The target is a RidA family protein from Burkholderiales: MPEFLNPPALGPSFSPYSHIARTGRGELLFIAGQVATDDQGECVGADDFDAQCHQVFANIHTALQAAGAHWRHVAQFTSYLVDREDIARFHAWRVREFPRLFPDGAYPTNTLLIIGGLVRPQFRLEVQANAVI

The starting binder is a nanobody (VHH): QVQLVETGGGLVQAGGSLRLSCAASGSTSGIASMGWFRQAPGKEREFVATIIWIFDLTYYADSVKGRFTISRDNGKNMVYLQMHSLKPEDTAIYYCAAFKVTGGGEAGGYTYWGQGTQVTVSS

A model of the two together, with the target as the first chain:
């Protein structure tokens, strides 16, 4: 399982993420980027960023469970947004929701990018996860 | 470690105004953001507004843009929500939240919640 480190020399994280994830031996899981699709591939929350966040992380959770993993095994998120206004929305969503996923305040690393677009125009975020069992 | 206290809620007529205040006390060093969420009966707690401290950036839910203003008191750990043009659908318990980062170690930070203040908008 990952151990998270936040060296003072890198300054504080301004959102729920850690600077470093360190692991020992383990099996790597590479979870494909998840968008806000239901089990039929239809977009959930086309006009509702929070609903898309809930669905994206529900999809990551489904992938973790299928691989016999848990939130505690996640070492890294990469977060892709298409709208700068959603940076603060995603921050607020994580401030509310991540304590449930990560109750000890030890959050996975994260990279957050604003990109030109996602596979369908209704998607406002995509999140990729890597884990270690 | 961080205590958040909301004040300023109450009953107001539609079209009216209220100002909510949130005071942070205790171990307030490292607060990275403060904001407001609200919860109507039978609904999930929803985002209203946030200030991200270090960038002095504010963001609002679409439903409150142009009617609500979030601000902070320089030199104090206080945040305010000025609400204008209130509608019955703004009726909710309003919660203050703070995200405090750690200066190191394994924990990256913690979210703190206030107990909430009731806002009731009568038609």
């Amino acid at each position: 399982m990952p151990e998270f480190l936040n060296p003072p020399a890198l300054g504080p994280s301004f959102s729920p993420y850690s600077h470093i994830a360190r692991t020992g031996r383990g099996e790597l899981l590479f979870i494909a980027g998840q968008v806000a699709t239901d089990d039929q591939g239809e977009c959930v929350g086309a006009d509702d960023f929070d609903a898309q966040c809930h669905q994206v992380f529900a999809n990551i959770h489904t992938a973790l469970q299928a691989a016999g993993a848990h939130w505690r095994h996640v070492a890294q998120f990469t977060s892709y947004l298409v709208d700068r206004e959603d940076i603060a929305r995603f921050h607020a969503w994580r401030v509310r929701e991540f304590p449930r996923l990560f109750p000890d305040g030890a959050y996975p690393t994260n990279t957050l990018l604003i990109i030109g677009g996602l596979v369908r125009p209704q998607f406002r975020l995509e999140v990729q996860a890597n884990a270690v069992i | 470690q961080v205590q958040l206290v909301e004040t300023g809620g109450g009953l107001v007529q539609a079209g009216g105004s209220l100002r909510l205040s949130c005071a942070a006390s205790g171990s307030t060093s490292g607060i990275a953001s403060m904001g407001w969420f609200r919860q109507a009966p039978g609904k999930e707690r929803e985002f209203v507004a946030t200030i991200i401290w270090i960038f002095d950036l504010t963001y609002y839910a679409d439903s409150v843009k142009g009617r609500f203003t979030i601000s902070r008191d320089n030199g104090k750990n206080m945040v305010y929500l000025q609400m204008h043009s209130l509608k019955p659908e703004d009726t909710a318990i309003y919660y203050c939240a703070a995200f405090k980062v750690t200066g190191g170690g394994e924990a990256g930070g913690y979210t703190y919640w206030g107990q909430g203040t009731q806002v009731t908008v009568s038609s």

The site spans a target helix running from Glu85 to Pro99, a stretch near the N terminus that includes Asn6 and Phe14, and a loop around Gly105 and Tyr107. The nanobody's framework, CDR1 and CDR2 lie mainly against the helix, while CDR3 reaches all three regions. Residues are numbered sequentially along each chain, not by an antibody scheme.

All structures and binding outcomes here come from computation, not experiment. Each mutant is made from and compared with the baseline, the best design up to that point.

## Mutant 1: position 52

Changing CDR2 isoleucine 52 to valine leaves computed binding about level. Ile52 rests against target Ala88 and His91, whereas the shorter valine reaches only His91. The Ala88 contact appears dispensable, but nothing is gained and the baseline stays.

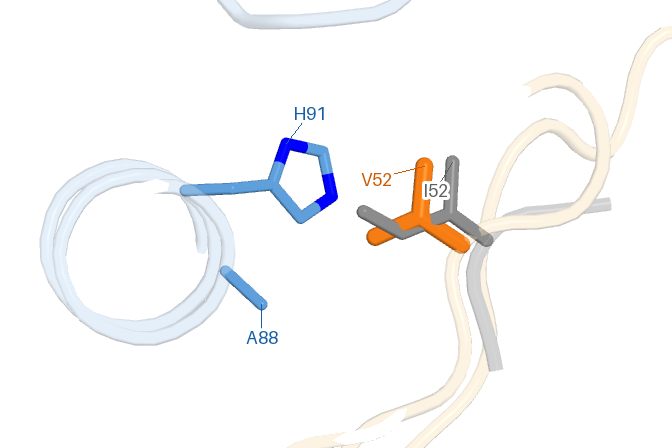
Isoleucine 52 to valine beside target Ala88 and His91, with the old side chain gray, the new one orange and target residues blue. The close-ups each come from a single predicted structure, whose polar contacts are dashed; some don't hold up in repeat predictions, and the text doesn't count them.

## Mutant 2: positions 99 and 110

In CDR3, phenylalanine 99 to tryptophan and tyrosine 110 to valine together give a large predicted loss. Phe99 nestles among target Ser15, Pro16, Val95 and Tyr107, while Tyr110 only grazes the target. The mutant cannot be placed reliably. Tryptophan may overfill the space, though either replacement could be responsible.

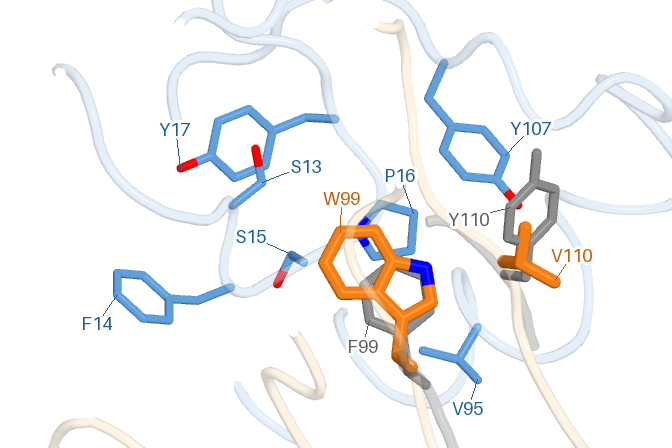
Phenylalanine 99 to tryptophan and tyrosine 110 to valine, with target Ser15, Pro16, Val95 and Tyr107.

## Mutant 3: position 106

With CDR3 glutamate 106 changed to leucine, computed binding goes down. The glutamate lies against target Phe4 and Ala106 and hydrogen-bonds to the Phe4 backbone. Leucine's side chain cannot make that bond, and a polar residue may suit this spot better, but the mutant's position is too uncertain to tell.

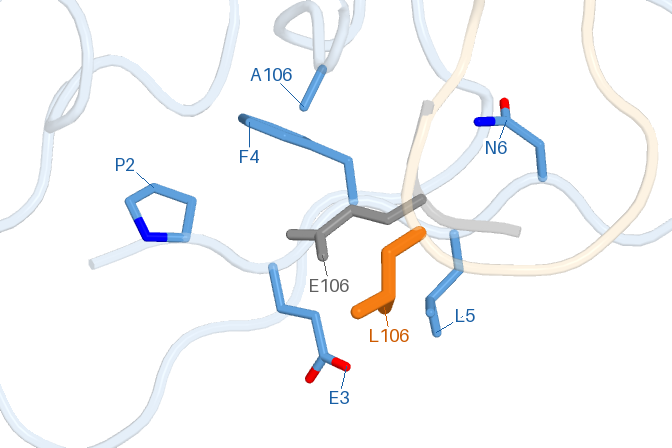
Glutamate 106 to leucine near target Phe4, Asn6 and Ala106.

## Mutant 4: positions 59 and 99

This mutant combines tyrosine 59 to leucine in CDR2 with phenylalanine 99 to glutamine, and it ranks far worse. Tyr59 covers target Glu85 and Ala88. No dependable complex emerges; polar glutamine plausibly fits poorly between target Pro16 and Val95, but its effect is not isolated.

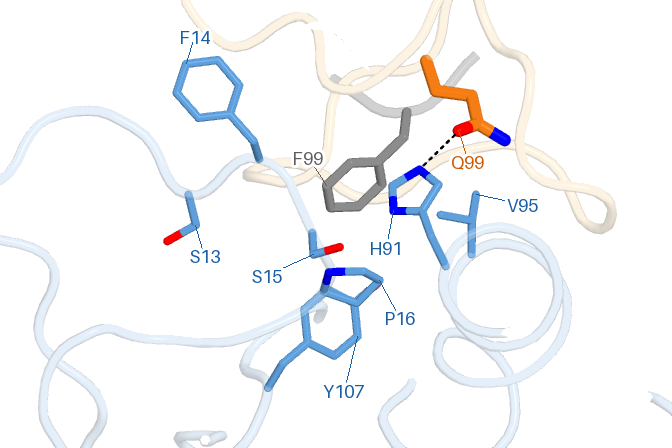
Phenylalanine 99 to glutamine among target Ser15, Pro16, Val95 and Tyr107.

## Mutant 5: position 111

The predicted effect of threonine 111 to valine, in CDR3, is negative. Thr111 both touches target Val95 and hydrogen-bonds to its backbone. Valine has nearly the same shape but no hydroxyl, which suggests that the bond matters, although the new contacts are unresolved.

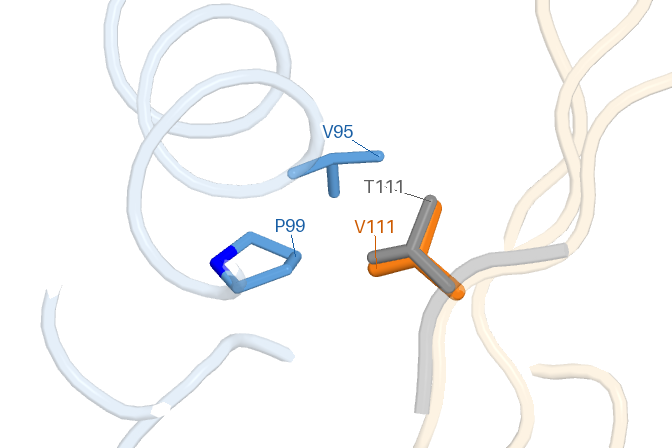
Threonine 111 to valine beside target Val95 and Pro99.

## Mutant 6: positions 52 and 99

Pairing isoleucine 52 to tyrosine with phenylalanine 99 to tyrosine sends computed binding sharply down. The binding geometry becomes uncertain. A ring at 52 might crowd target Ala88 and His91, or the added hydroxyl at 99 might lack room or a partner.

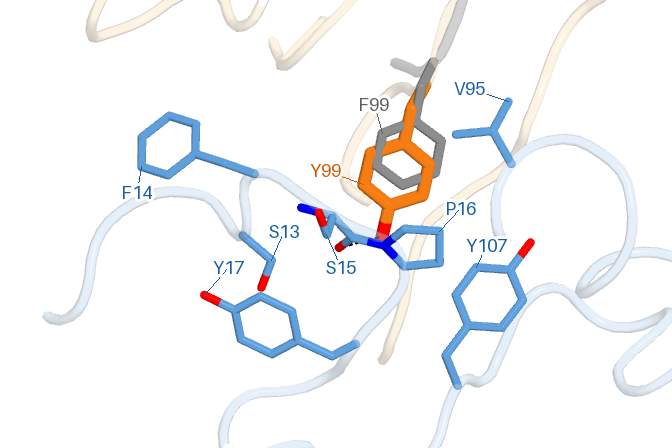
Phenylalanine 99 to tyrosine among target Ser15, Pro16, Val95 and Tyr107.

## Mutant 7: position 109

Changing CDR3 glycine 109 to serine brings a large predicted loss. The glycine backbone hydrogen-bonds to target Tyr107, and the mutant has no well-defined placement. Serine keeps the same backbone atoms, so the likely problem is lack of room or a loop conformation that favors glycine.

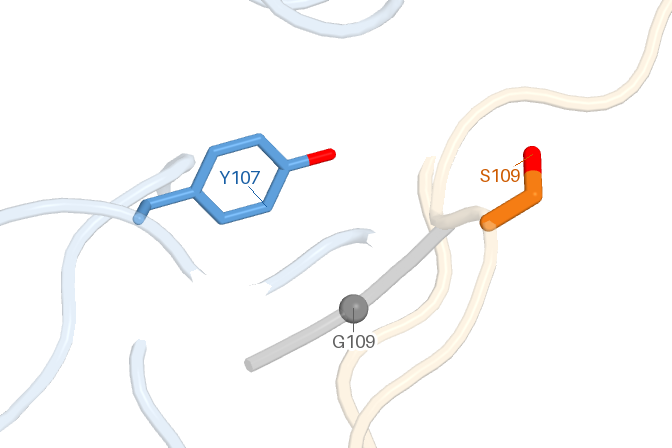
Glycine 109 to serine, overlaid on the baseline's pose beside target Tyr107.

## Mutant 8: positions 59 and 110

With tyrosine 59 to arginine and tyrosine 110 to alanine, the design ranks far worse. Its new contacts cannot be trusted. Arginine could pair with target Glu85 but also be repelled by target Arg89, while removing the ring at 110 might unsettle CDR3.

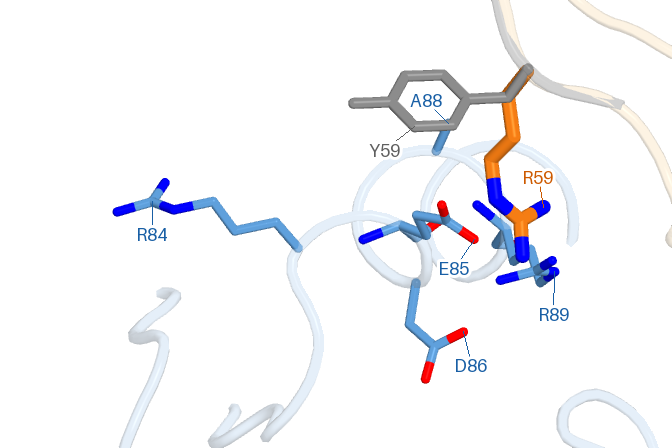
Tyrosine 59 to arginine, overlaid on the baseline's pose near target Glu85, Ala88 and Arg89.

## Mutant 9: position 99

On its own, phenylalanine 99 to isoleucine has a strongly negative predicted effect. The arrangement against target Ser15, Pro16, Val95 and Tyr107 is no longer reliably modelled. Since isoleucine is also hydrophobic, the pocket probably needs the flat shape and reach of the phenyl ring.

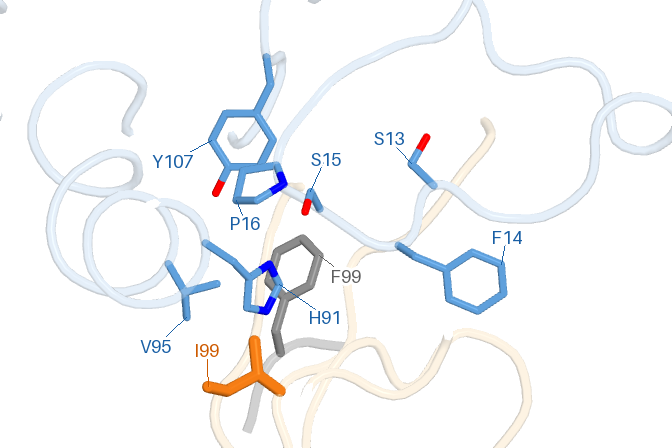
Phenylalanine 99 to isoleucine among target Ser15, Pro16, Val95 and Tyr107.

## Mutant 10: positions 32 and 59

Alanine 32 to serine in CDR1, together with tyrosine 59 to leucine, lowers computed binding. Ala32 only brushes target Phe14, and the mutant's placement is unclear. Leucine offers nothing polar to target Glu85 or Arg89, but the serine may also contribute.

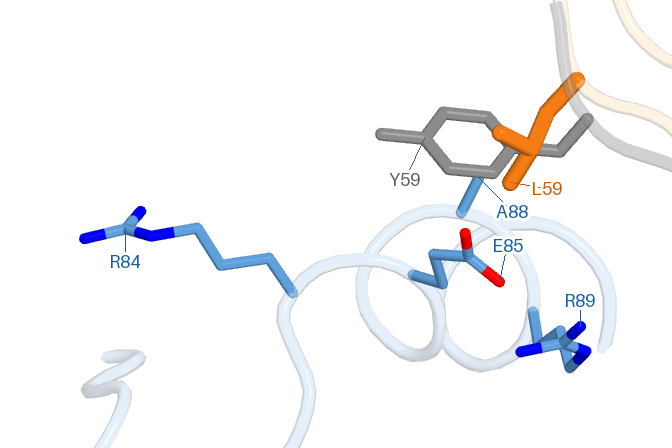
Tyrosine 59 to leucine near target Glu85, Ala88 and Arg89.

## Mutant 11: positions 54 and 109

A mutant with CDR2 isoleucine 54 to tryptophan and glycine 109 to isoleucine shows a large predicted loss. Ile54 normally leans on target Phe14, and no convincing complex forms here. Because even serine is poorly tolerated at 109, isoleucine there may suffice to explain the result.

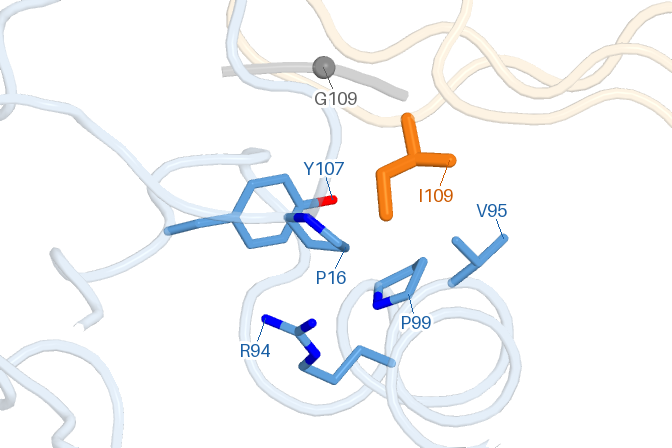
Glycine 109 to isoleucine near target Pro16, Val95 and Tyr107.

## Mutant 12: positions 106 and 110

Computed binding falls steeply with glutamate 106 to tyrosine and tyrosine 110 to lysine. Both positions lie near the target loop spanning Asp104 to Tyr107. Exchanging an acid for a bulky ring and adding a positive charge could disturb CDR3 there, but the uncertain structure identifies no cause.

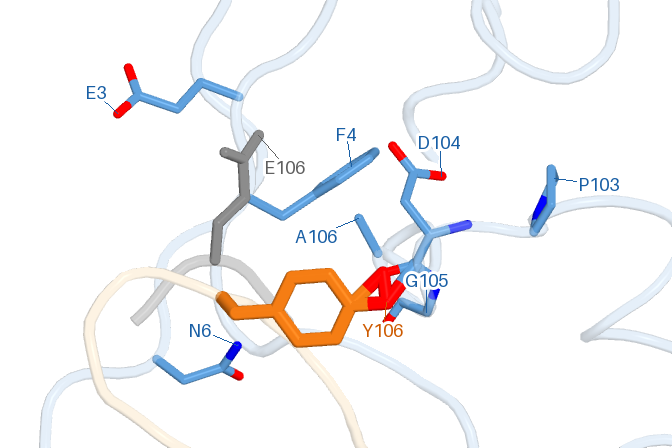
Glutamate 106 to tyrosine near target Phe4, Asn6 and Ala106.

## Mutant 13: positions 59 and 108

Tyrosine 59 to asparagine and CDR3 glycine 108 to alanine together give a large predicted gain. Asn59 gives up the contact with target Ala88 but lies against Glu85 and Arg89, hydrogen-bonding to the backbone of the first and also to the second. Ala108 keeps glycine's backbone bond to target Gly105 and adds a methyl group against target Tyr107.

Elsewhere, binder Phe99 and Val101 pick up target Phe14. Binder Glu106 loses its bond to target Phe4, so that bond is apparently not essential. Both replacements look helpful, but their shares cannot be separated. This mutant becomes the baseline.

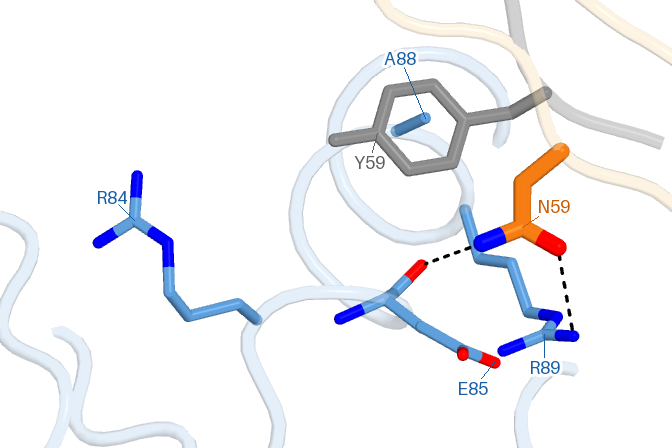
Tyrosine 59 to asparagine near target Glu85, Ala88 and Arg89.

## Mutant 14: position 59

Changing asparagine 59 to serine makes computed binding go up. Serine retains the bond to the target Glu85 backbone and sits against Ala88 and Arg89, though it no longer hydrogen-bonds to Arg89. Binder Tyr60 also loses a backbone bond to that arginine.

In exchange, binder Arg45 gains a backbone hydrogen bond to target Arg96, and binder Lys65 is no longer close to the like charge of Arg89. The smaller polar side chain may let the framework settle more comfortably on the helix. Ser59 joins Ala108 in the new baseline.

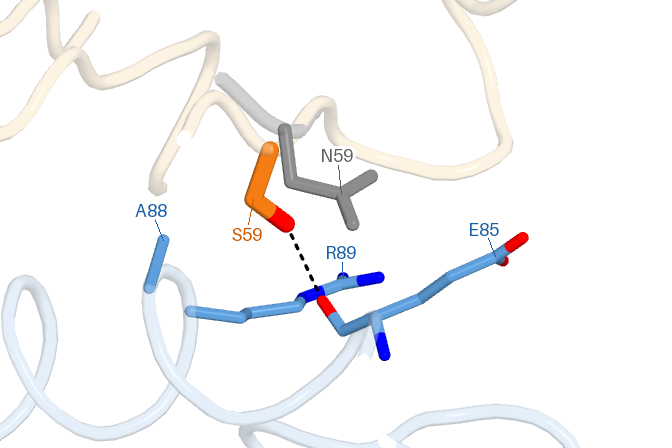
Asparagine 59 to serine beside target Glu85, Ala88 and Arg89.

## Mutant 15: position 52

Made in the current baseline, isoleucine 52 to valine ranks about the same. Valine again keeps target His91 and loses Ala88, suggesting that either branched side chain serves. Isoleucine is retained.

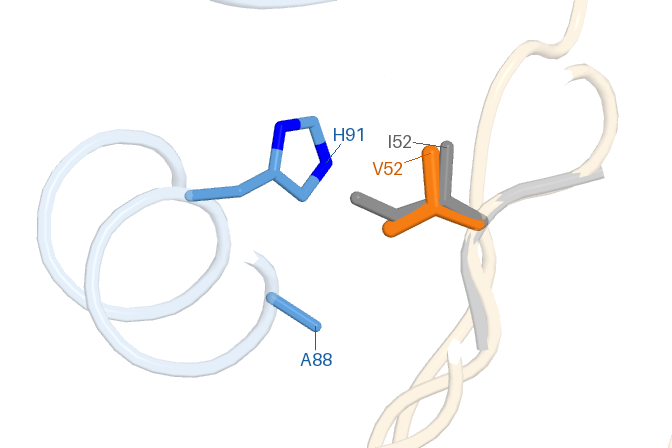
Isoleucine 52 to valine beside target Ala88 and His91.

## Mutant 16: positions 55 and 99

The predicted effect of CDR2 phenylalanine 55 to glutamine with phenylalanine 99 to valine is strongly negative. Both rings touch target Phe14 in the baseline, and without them the binder finds no definite position. Valine probably shares isoleucine's shortcomings at 99, leaving the role of Gln55 unknown.

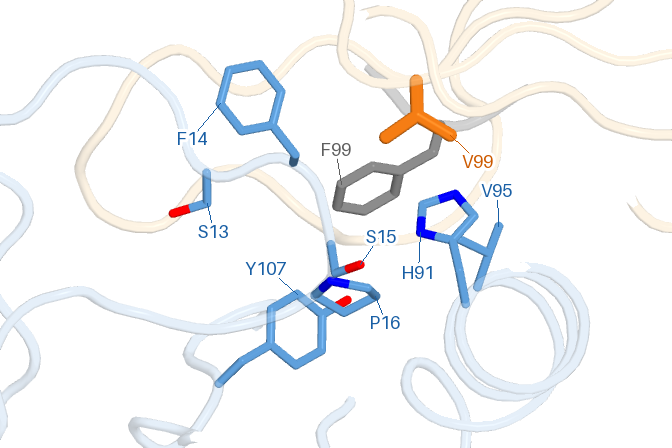
Phenylalanine 99 to valine among target Phe14, Pro16, Val95 and Tyr107.

## Mutant 17: position 101

With CDR3 valine 101 changed to leucine, the design ranks worse. Valine touches target Pro12 and Phe14; leucine keeps Pro12 but trades Phe14 for Ser13. Binder Ala32 loses Phe14 too, so the longer side chain seems to loosen the packing around that ring. Valine stays.

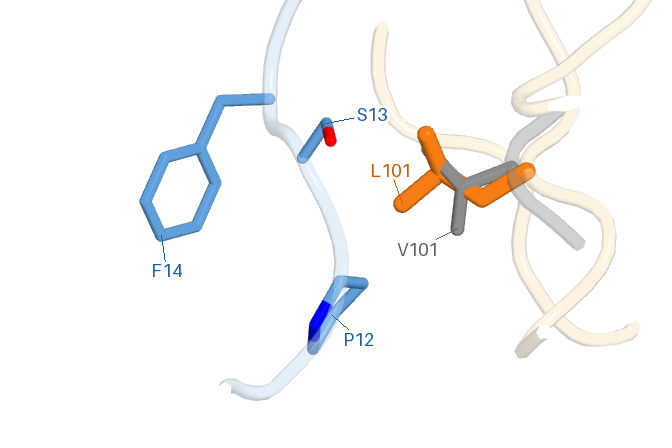
Valine 101 to leucine near target Pro12, Ser13 and Phe14.

## What the predictions favor

The best design is mutant 14, which carries tyrosine 59 to serine and glycine 108 to alanine and ranks far better than the start: QVQLVETGGGLVQAGGSLRLSCAASGSTSGIASMGWFRQAPGKEREFVATIIWIFDLTSYADSVKGRFTISRDNGKNMVYLQMHSLKPEDTAIYYCAAFKVTGGGEAAGYTYWGQGTQVTVSS

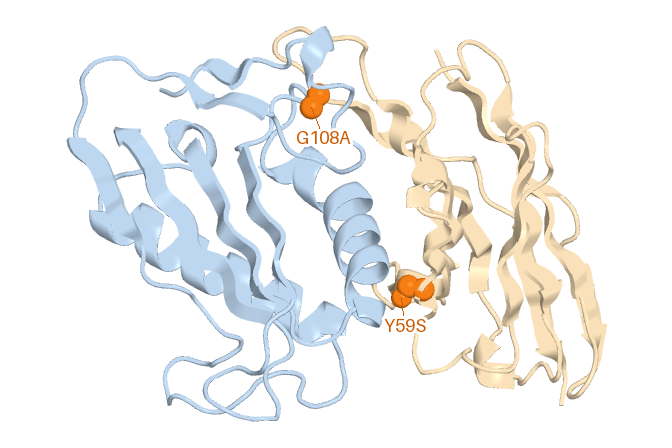
The final complex, with the target pale blue, the binder pale orange and side chains that differ from the start as orange spheres.

Along the target helix, the predictions favor a small polar residue at binder position 59, able to bond to the Glu85 backbone, with serine ahead of asparagine. Position 52 accepts isoleucine or valine against target His91, and 111 prefers a hydroxyl for the target Val95 backbone. Binder Asp62 and Lys65 form salt bridges with target Arg89 and Glu85, respectively, although neither is varied here.

Between target Phe14, Pro16, Val95 and Tyr107, the predictions favor phenylalanine at binder position 99. Every mutant lacking it ranks far worse, though only isoleucine is tested alone. Compact valine at 101 helps enclose target Phe14. Against the target's Gly105 and Tyr107, CDR3 relies on backbone hydrogen bonds and very small residues: glycine at 109 and, probably, alanine at 108.

The changes to avoid are a side chain at 109, leucine at 101 or 106, and loss of the phenyl ring at 99 or the hydroxyl at 111. Replacements of binder Tyr110, and leucine or arginine at 59, accompany predicted losses only in combination with other changes, so the case against them is weaker.